# An antibody interface with an XRE family transcriptional regulator

Target, a bacterial XRE family transcriptional regulator: MHLQSGETLRALMKQRGFSMARMGRYAGVSQSFIHRLCTGEKRSCKPRTAEHIAEALDVPVSLLFVLKESPTRGRNVHGSSTRKGSAA

Starting antibody Fv: VH: QVQLVQSGAEVKKPGASVKVSCKASGYNIAHRIINWVRQATGQGLEWMGGMRPGKGLIGYAQKFQGRVTMTTNTAISTAYMELSSLRSEDTAVYYCVRMFKFKQGGGYVTLLLPWGQGTLVTVSS VL: QSVLTQPPSASGTPGQRVTISCSGSSSNIGSNYVSWYQQLPGTAPKLLIYSNNLRISGVPDRFSGSKSGTSASLAIGGLQSEDEADYYCAAADSSNILATVFGGGTRLTVL

Modelled complex:
Amino acid sequence: MHLQSGETLRALMKQRGFSMARMGRYAGVSQSFIHRLCTGEKRSCKPRTAEHIAEALDVPVSLLFVLKESPTRGRNVHGSSTRKGSAA
Amino acid sequence: QVQLVQSGAEVKKPGASVKVSCKASGYNIAHRIINWVRQATGQGLEWMGGMRPGKGLIGYAQKFQGRVTMTTNTAISTAYMELSSLRSEDTAVYYCVRMFKFKQGGGYVTLLLPWGQGTLVTVSS
Amino acid sequence: QSVLTQPPSASGTPGQRVTISCSGSSSNIGSNYVSWYQQLPGTAPKLLIYSNNLRISGVPDRFSGSKSGTSASLAIGGLQSEDEADYYCAAADSSNILATVFGGGTRLTVL
Repeated sequence: MHLQSGETLRALMKQRGFSMARMGRYAGVSQSFIHRLCTGEKRSCKPRTAEHIAEALDVPVSLLFVLKESPTRGRNVHGSSTRKGSAA
Repeated sequence: QVQLVQSGAEVKKPGASVKVSCKASGYNIAHRIINWVRQATGQGLEWMGGMRPGKGLIGYAQKFQGRVTMTTNTAISTAYMELSSLRSEDTAVYYCVRMFKFKQGGGYVTLLLPWGQGTLVTVSS
Repeated sequence: QSVLTQPPSASGTPGQRVTISCSGSSSNIGSNYVSWYQQLPGTAPKLLIYSNNLRISGVPDRFSGSKSGTSASLAIGGLQSEDEADYYCAAADSSNILATVFGGGTRLTVL
């Protein structure tokens, strides 16, 4: 699954009182992994990780994450932003 | 999977009241704001009011102050909207919808999902 | 009558790009984020975009949103017949934490 916005993730974590360490423990990943999601350095995670993050924040998975997309659009592709694999 | 399922269509006479129910499944209704939004035929969406059941917060649009009452029964995961002193212009589809609201970058993000299927209320003499 | 102002109608031909505007004030769009809803005939509205420009999972990338000052815009590229619907912008209102303010809606016709 692909995180849409690290800023939104940070905002929801702040609203719910989740530290990065606490979210890491809840989702079964390192604190460092959560930090990289929040900064945008990492955009992908396993579906179960995405589900646990959304559950902790009491939001639908579809609000935070999308399924892997075809590598085609121009919105983020023109910048140096991270792209997940070229495979669809 | 979160769903909001509303009570069936109603036909009322002017001066009567209507109470629409909205049953939630897949989440705890005490944890999120529920809004009621109506739409007259061929018209736009009109916010009527909202509440945070777990916090006891209720707010109504000024237009409906004194005529609308929003309640919940959290034990059966159901929200209610009652509109009294009905007029013909109250003929509309009434929706319940869950609202997410959070602060980001100094401003608020709001988003509404899921929506109930809508309840047609017809007010005619 | 609506708090946010949208054109009442818009139209385009398949493949064209169409833009729907939404105008508000400093207390709503100016201070807060915009969301966009699609309403197909006879159905409840569905969330398309939130936080100005983020698509809900499953929304095609030909839908995009933007905000500038007290105005917002929904763009639909590669217009398709299934895009024929009513579109509503919405935002938080800084004066009421429970409220959402809506645009009047734009009826999009695909010619």

The site includes two helical patches on the target, Glu7 to Gln15 and Ser62 to Leu64, with nearby loop residues such as Gln4, Asp58, Val59, Pro60 and Val66. Binder residues are marked HC (heavy chain) or LC (light chain), and unmarked residues are the target's. Numbering is sequential along each chain.

All structures and outcomes here come from computation, not from experiment. Each trial modifies the working design, the best one so far.

## CDR-H3 and the CDR-L2 region

Q: Is a variant with HC Gln104→Ile and LC Asn53→His at least as good as the starting design?

A: Yes, it is predicted to surpass it, and both substitutions enter the working design. HC Ile104 still rests against Glu7 and Ala11 but gives up a hydrogen bond to Thr8, while HC Arg32 loses its salt bridge to Asp58. LC residue 53 makes no stable contact either way. A nonpolar neighbour may suit Ala11, but the contacts do not explain the gain.

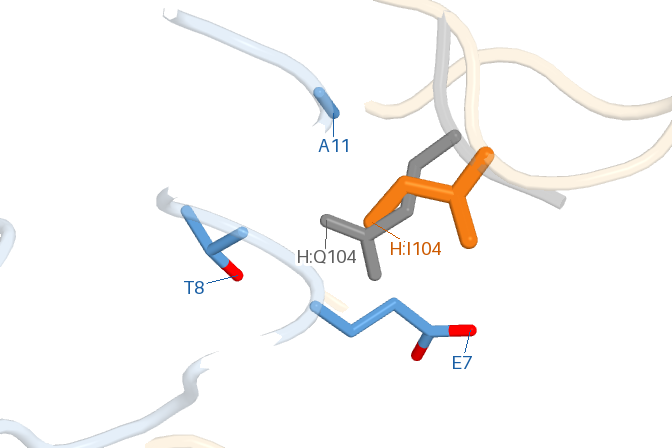
HC Gln104→Ile, with the old side chain gray, the new one orange, and target Glu7, Thr8 and Ala11 blue. In every panel, a dashed line is a polar contact in that particular model; the discussion ignores those that don't recur across predictions.

Q: Do HC Lys101→Arg and HC Gly106→Ser compromise binding?

A: No, predicted binding is about the same, and neither is adopted. Although the pose shifts, HC residue 101 still hydrogen-bonds to Gln15 through its backbone, which may explain the tolerance. HC residue 106 has no lasting contact before or after.

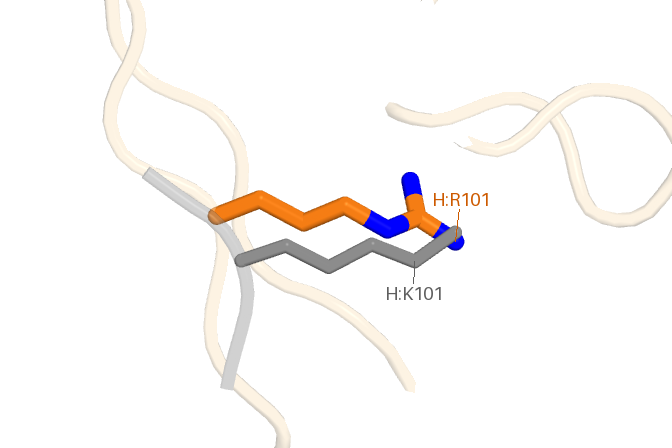
HC Lys101→Arg, with no target residue near enough to show.

Q: Do LC Tyr50→Arg and LC Ile56→Phe raise, lower or preserve binding?

A: They lower predicted binding sharply. LC Tyr50, a framework residue, both lies against Leu63 and hydrogen-bonds to its backbone. Arginine keeps that bond and adds others to Gln4 and Thr8, but loses the packing. LC Phe56 retains Ser62 but not Leu63, and in the shifted pose LC Ser57 loses its backbone bond to Ser62. Polar contacts seem a poor exchange for covering leucine.

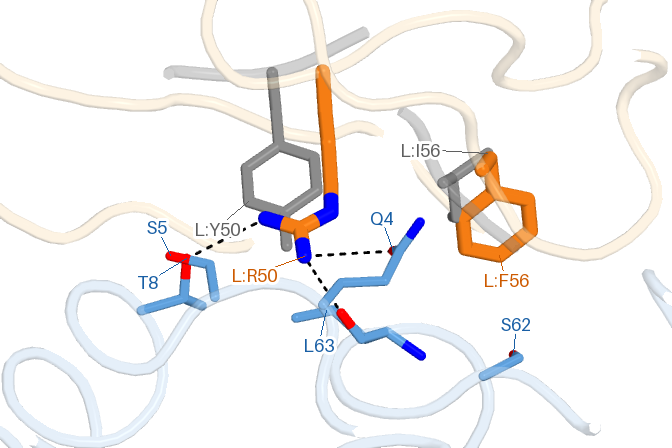
LC Tyr50→Arg and LC Ile56→Phe near target Gln4, Thr8, Ser62 and Leu63.

Q: Does a variant with HC Phe102→Tyr and HC Leu113→Lys measure up to the working design?

A: No, it is predicted to fall far short. HC Phe102 sits against Thr8, Ala11 and Leu12; tyrosine loses Ala11 as the binder moves. HC residue 113 trades a glancing contact with Pro60 for a hydrogen bond to the Gly85 backbone. Either substitution could bring unwelcome polarity to a nonpolar surface.

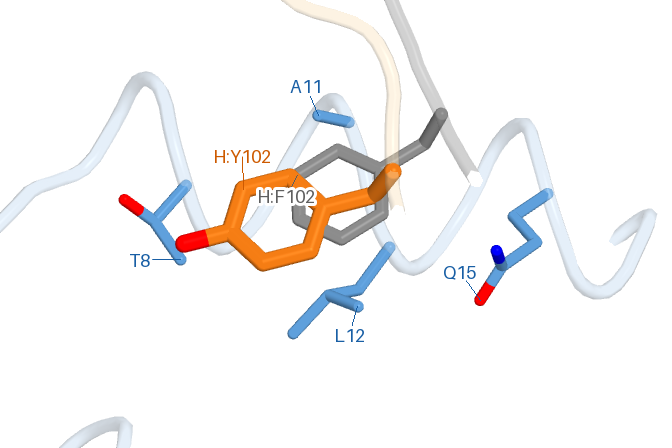
HC Phe102→Tyr beside target Thr8, Ala11, Leu12 and Gln15.

Q: Is binding compromised by LC Tyr50→Thr and LC Ser51→His?

A: Yes, severely, according to the prediction. The variant cannot be placed reliably on the target, so its contacts are unknown. LC Ser51 only grazes Thr8, and threonine is probably too short to reproduce tyrosine's hold on Leu63, but either change could be responsible.

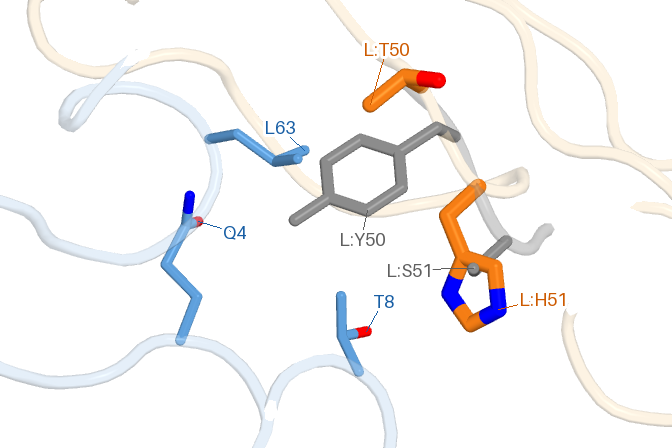
LC Tyr50→Thr and LC Ser51→His with target Gln4, Thr8 and Leu63.

## CDR-H1 and residues facing the helices

Q: Is binding raised, lowered or preserved by HC Tyr27→Leu and HC Phe102→Asn?

A: Predicted binding is greatly lowered, again without a trustworthy pose. HC Tyr27 only brushes Asp58, whereas HC Phe102 covers Thr8, Ala11 and Leu12. Replacing that ring with a small polar amide is a plausible, unproven cause.

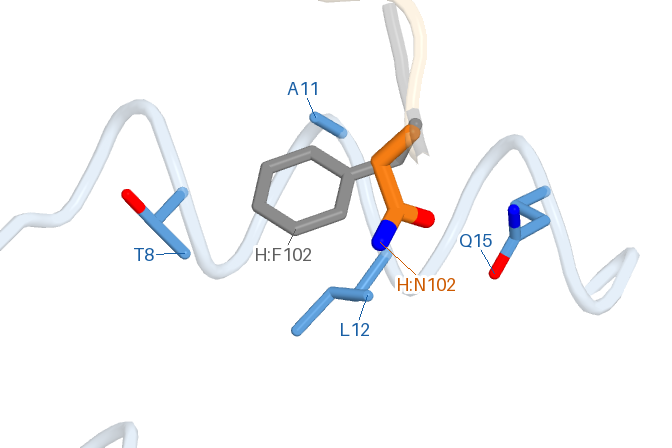
HC Phe102→Asn, overlaid on the earlier design's pose, with target Thr8, Ala11, Leu12 and Gln15.

Q: With HC His31→Tyr and LC Tyr50→Leu, does the binder at least match the working design?

A: No, it is computed to fall well below it. LC Leu50 still meets Leu63 but has no hydroxyl to bond to its backbone, which may matter. HC residue 31 loses its faint contact with Asp58, and elsewhere HC Phe100 leaves Pro60.

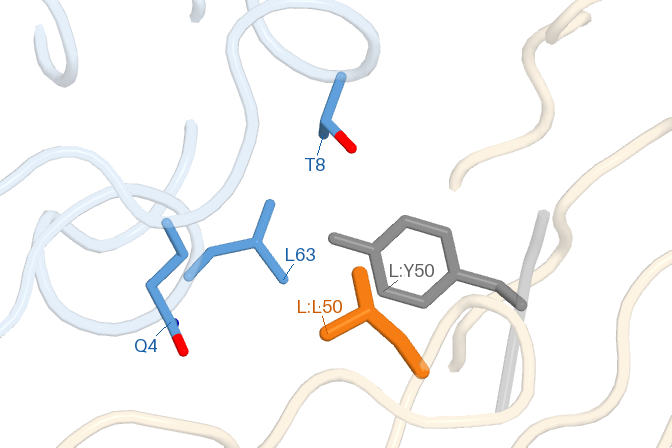
LC Tyr50→Leu near target Gln4, Thr8 and Leu63.

## CDR-L2 and the Leu63 patch

Q: Do LC Arg55→Trp and LC Ile56→Leu compromise binding?

A: They don't; they strengthen predicted binding, and both join the working design. LC Trp55 keeps the backbone hydrogen bond to Gln4 and adds packing against Gln4 and Val66. LC Leu56 covers Ser62 and Leu63 as isoleucine does, and HC His31 settles against Arg16 and Asp58. The broad indole ring may help by burying more surface, though it is not tested alone.

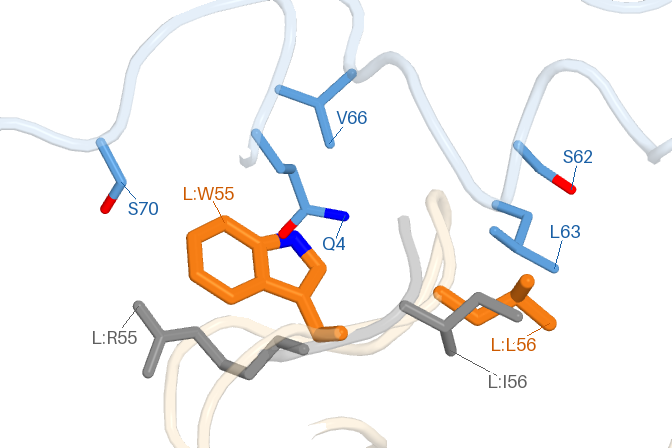
LC Arg55→Trp and LC Ile56→Leu with target Gln4, Ser62, Leu63 and Val66.

Q: Do LC Leu54→Gln and LC Leu56→Thr raise, lower or preserve binding?

A: They lower it steeply in the model. LC residue 54 swaps packing against Gln4 for a hydrogen bond to Thr8, and the shorter LC Thr56 hardly reaches Ser62 and Leu63. The pose shifts, and HC His31 loses its hold on Arg16 and Asp58. This edge appears to need nonpolar bulk.

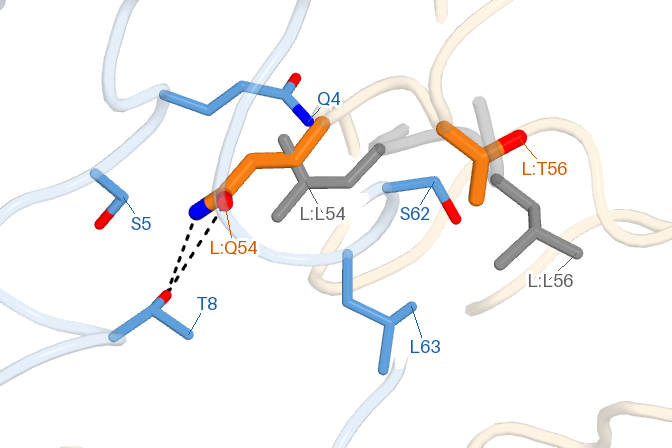
LC Leu54→Gln and LC Leu56→Thr beside target Gln4, Thr8, Ser62 and Leu63.

Q: Does a variant with HC Leu111→Phe and LC Tyr50→Leu clear the bar set by the working design?

A: No, it misses by a wide predicted margin. Both positions still contact Leu63, but the bond to its backbone disappears, as do the HC His31 contacts. A second setback involving LC Leu50 suggests that packing alone cannot replace the tyrosine.

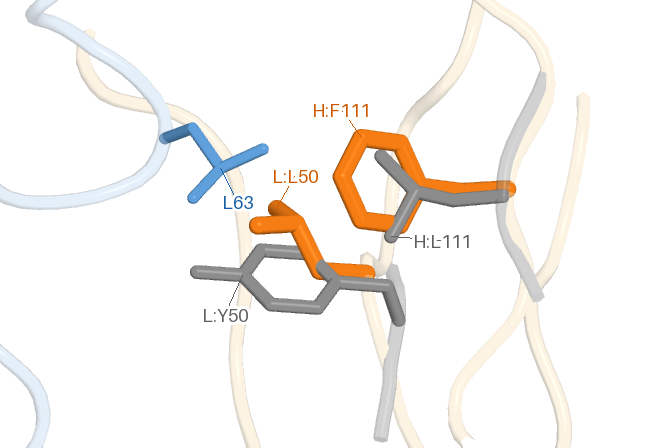
LC Tyr50→Leu and HC Leu111→Phe around target Leu63, with the old binder overlaid on the new pose.

## Around the Asp58 loop and neighbouring helices

Q: Is binding compromised by HC Phe100→Tyr and HC Lys101→Arg?

A: No, modelled binding is essentially intact, and the working design stays unchanged. HC Tyr100 keeps Val59 and Pro60 but loses Leu63, while HC Arg101 preserves the backbone bond to Gln15. HC Arg32 and HC Arg98 form salt bridges with Asp58 as HC His31 lets go, so gains and losses may cancel.

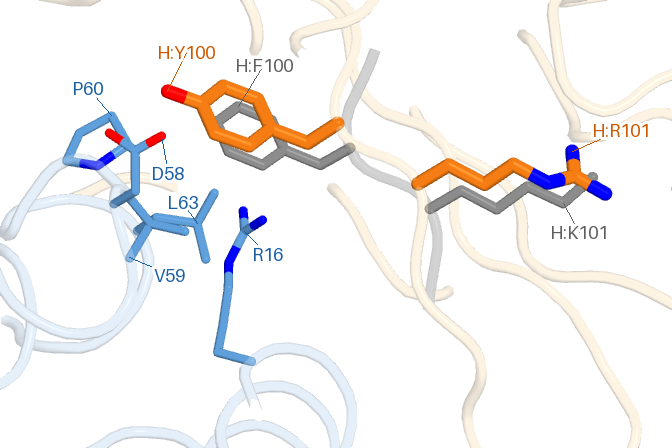
HC Phe100→Tyr and HC Lys101→Arg near target Asp58, Val59, Pro60 and Leu63.

Q: Does binding rise, fall or hold with HC Tyr27→His and HC Phe100→Ser?

A: It is predicted to fall. HC Ser100 loses the ring's contacts with Val59, Pro60 and Leu63, and HC residue 27 no longer grazes Asp58. The shifted pose gains the same Asp58 salt bridges, which apparently cannot make up for the missing packing.

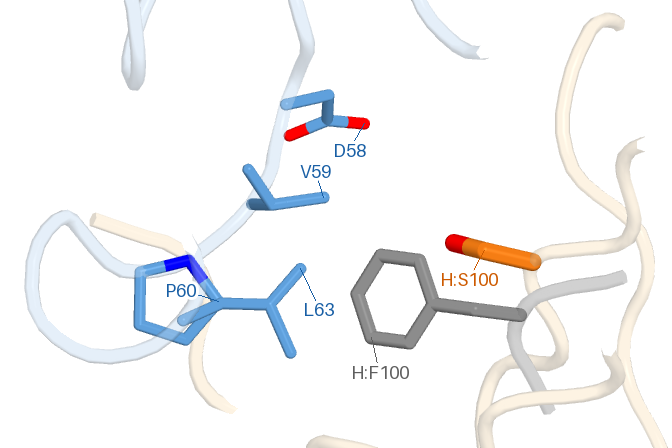
HC Phe100→Ser with target Asp58, Val59, Pro60 and Leu63.

Q: Is a variant with HC Arg32→Asn and LC Leu56→Asn at least as good as the working design?

A: No, it is expected to fall short. HC Arg32 hydrogen-bonds to Gln15 and the Leu57 backbone, though it sits near the like-charged Arg16. Asparagine removes both the possible repulsion and the bonds, and only skims Asp58. LC Asn56 scarcely meets Ser62 and Leu63. These losses seem to outweigh the salt bridge that HC Arg98 gains to Asp58 as the pose moves.

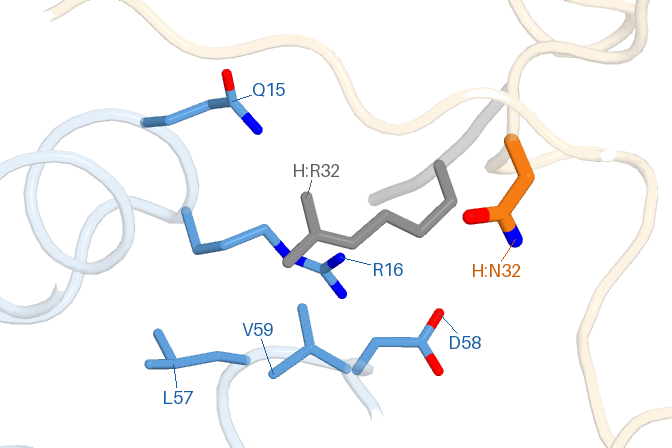
HC Arg32→Asn near target Gln15, Arg16, Leu57 and Asp58.

Q: Do HC Tyr27→Asn and HC Phe102→Trp compromise binding?

A: No, they strengthen predicted binding, and both are carried forward. HC Trp102 lies against Thr8 and Leu12, as phenylalanine does, perhaps covering them more fully. HC Asn27 lacks tyrosine's light contact with Asp58. The binder shifts, and HC Arg32 and HC Arg98 replace HC His31 at Asp58. Those salt bridges also appear in variants that do not improve, so they are unlikely to be the whole explanation.

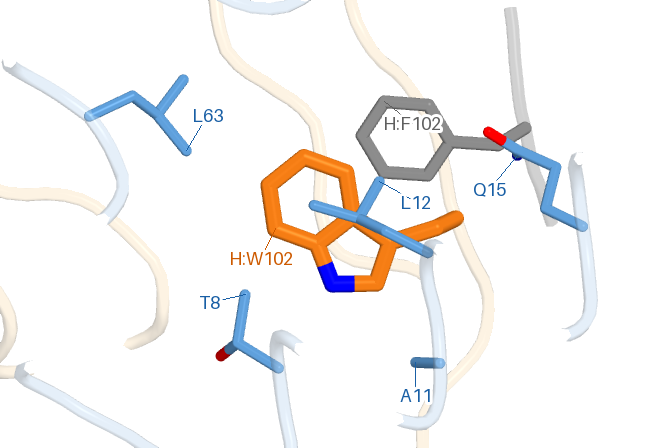
HC Phe102→Trp beside target Thr8, Ala11, Leu12, Gln15 and Leu63.

Q: Do HC Arg98→Asn and LC Leu56→Tyr raise, lower or preserve binding?

A: They lower computed binding greatly. HC Asn98 loses both the salt bridge and the backbone hydrogen bond to Asp58. LC Tyr56 still contacts Ser62 and Leu63, but the pose changes and LC Trp55 no longer packs against Gln4 and Val66. Lost charge, added bulk or both may be responsible.

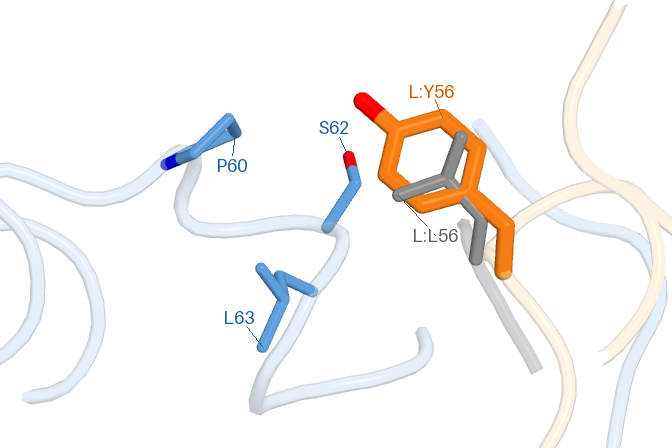
LC Leu56→Tyr with target Pro60, Ser62 and Leu63.

## The whole interface

The best design carries HC Tyr27→Asn, HC Phe102→Trp, HC Gln104→Ile, LC Asn53→His, LC Arg55→Trp and LC Ile56→Leu. It is predicted to bind far better than the start, with a confidently modelled interface.

Final design: VH: QVQLVQSGAEVKKPGASVKVSCKASGNNIAHRIINWVRQATGQGLEWMGGMRPGKGLIGYAQKFQGRVTMTTNTAISTAYMELSSLRSEDTAVYYCVRMFKWKIGGGYVTLLLPWGQGTLVTVSS VL: QSVLTQPPSASGTPGQRVTISCSGSSSNIGSNYVSWYQQLPGTAPKLLIYSNHLWLSGVPDRFSGSKSGTSASLAIGGLQSEDEADYYCAAADSSNILATVFGGGTRLTVL

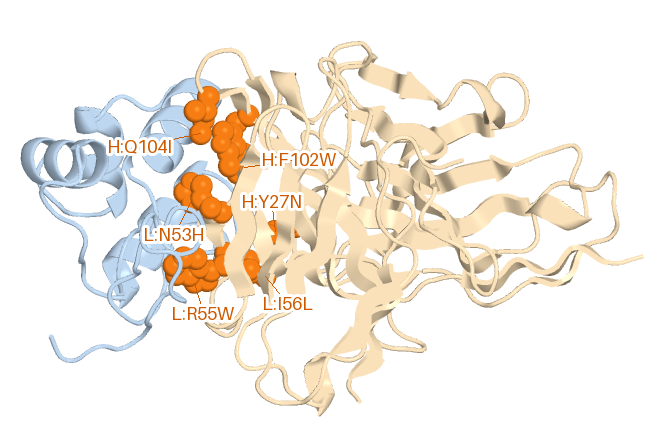
The final complex, with the target pale blue, the binder pale orange and side chains that differ from the start as orange spheres.

Because substitutions come in pairs, preferences at single positions are inferences. On the heavy chain, the predictions favor tryptophan at HC 102 over Thr8 and Leu12, an aromatic ring at HC 100 over Val59 and Pro60, and isoleucine at HC 104. HC Arg32 and HC Arg98 complement the negative Asp58, while HC 101 bonds through its backbone and accepts lysine or arginine.

Around Leu63, they favor keeping HC Leu111 and LC Tyr50, which supplies both packing and a hydrogen bond. CDR-L2 does best with leucine at LC 54, tryptophan at LC 55, a medium aliphatic side chain at LC 56, and the LC Ser57 backbone bonded to Ser62.

The predictions argue against replacing LC Tyr50, putting small polar residues at HC 100 or HC 102, and placing polar or aromatic residues at LC 56. New hydrogen bonds do not appear to repay lost nonpolar packing on this target.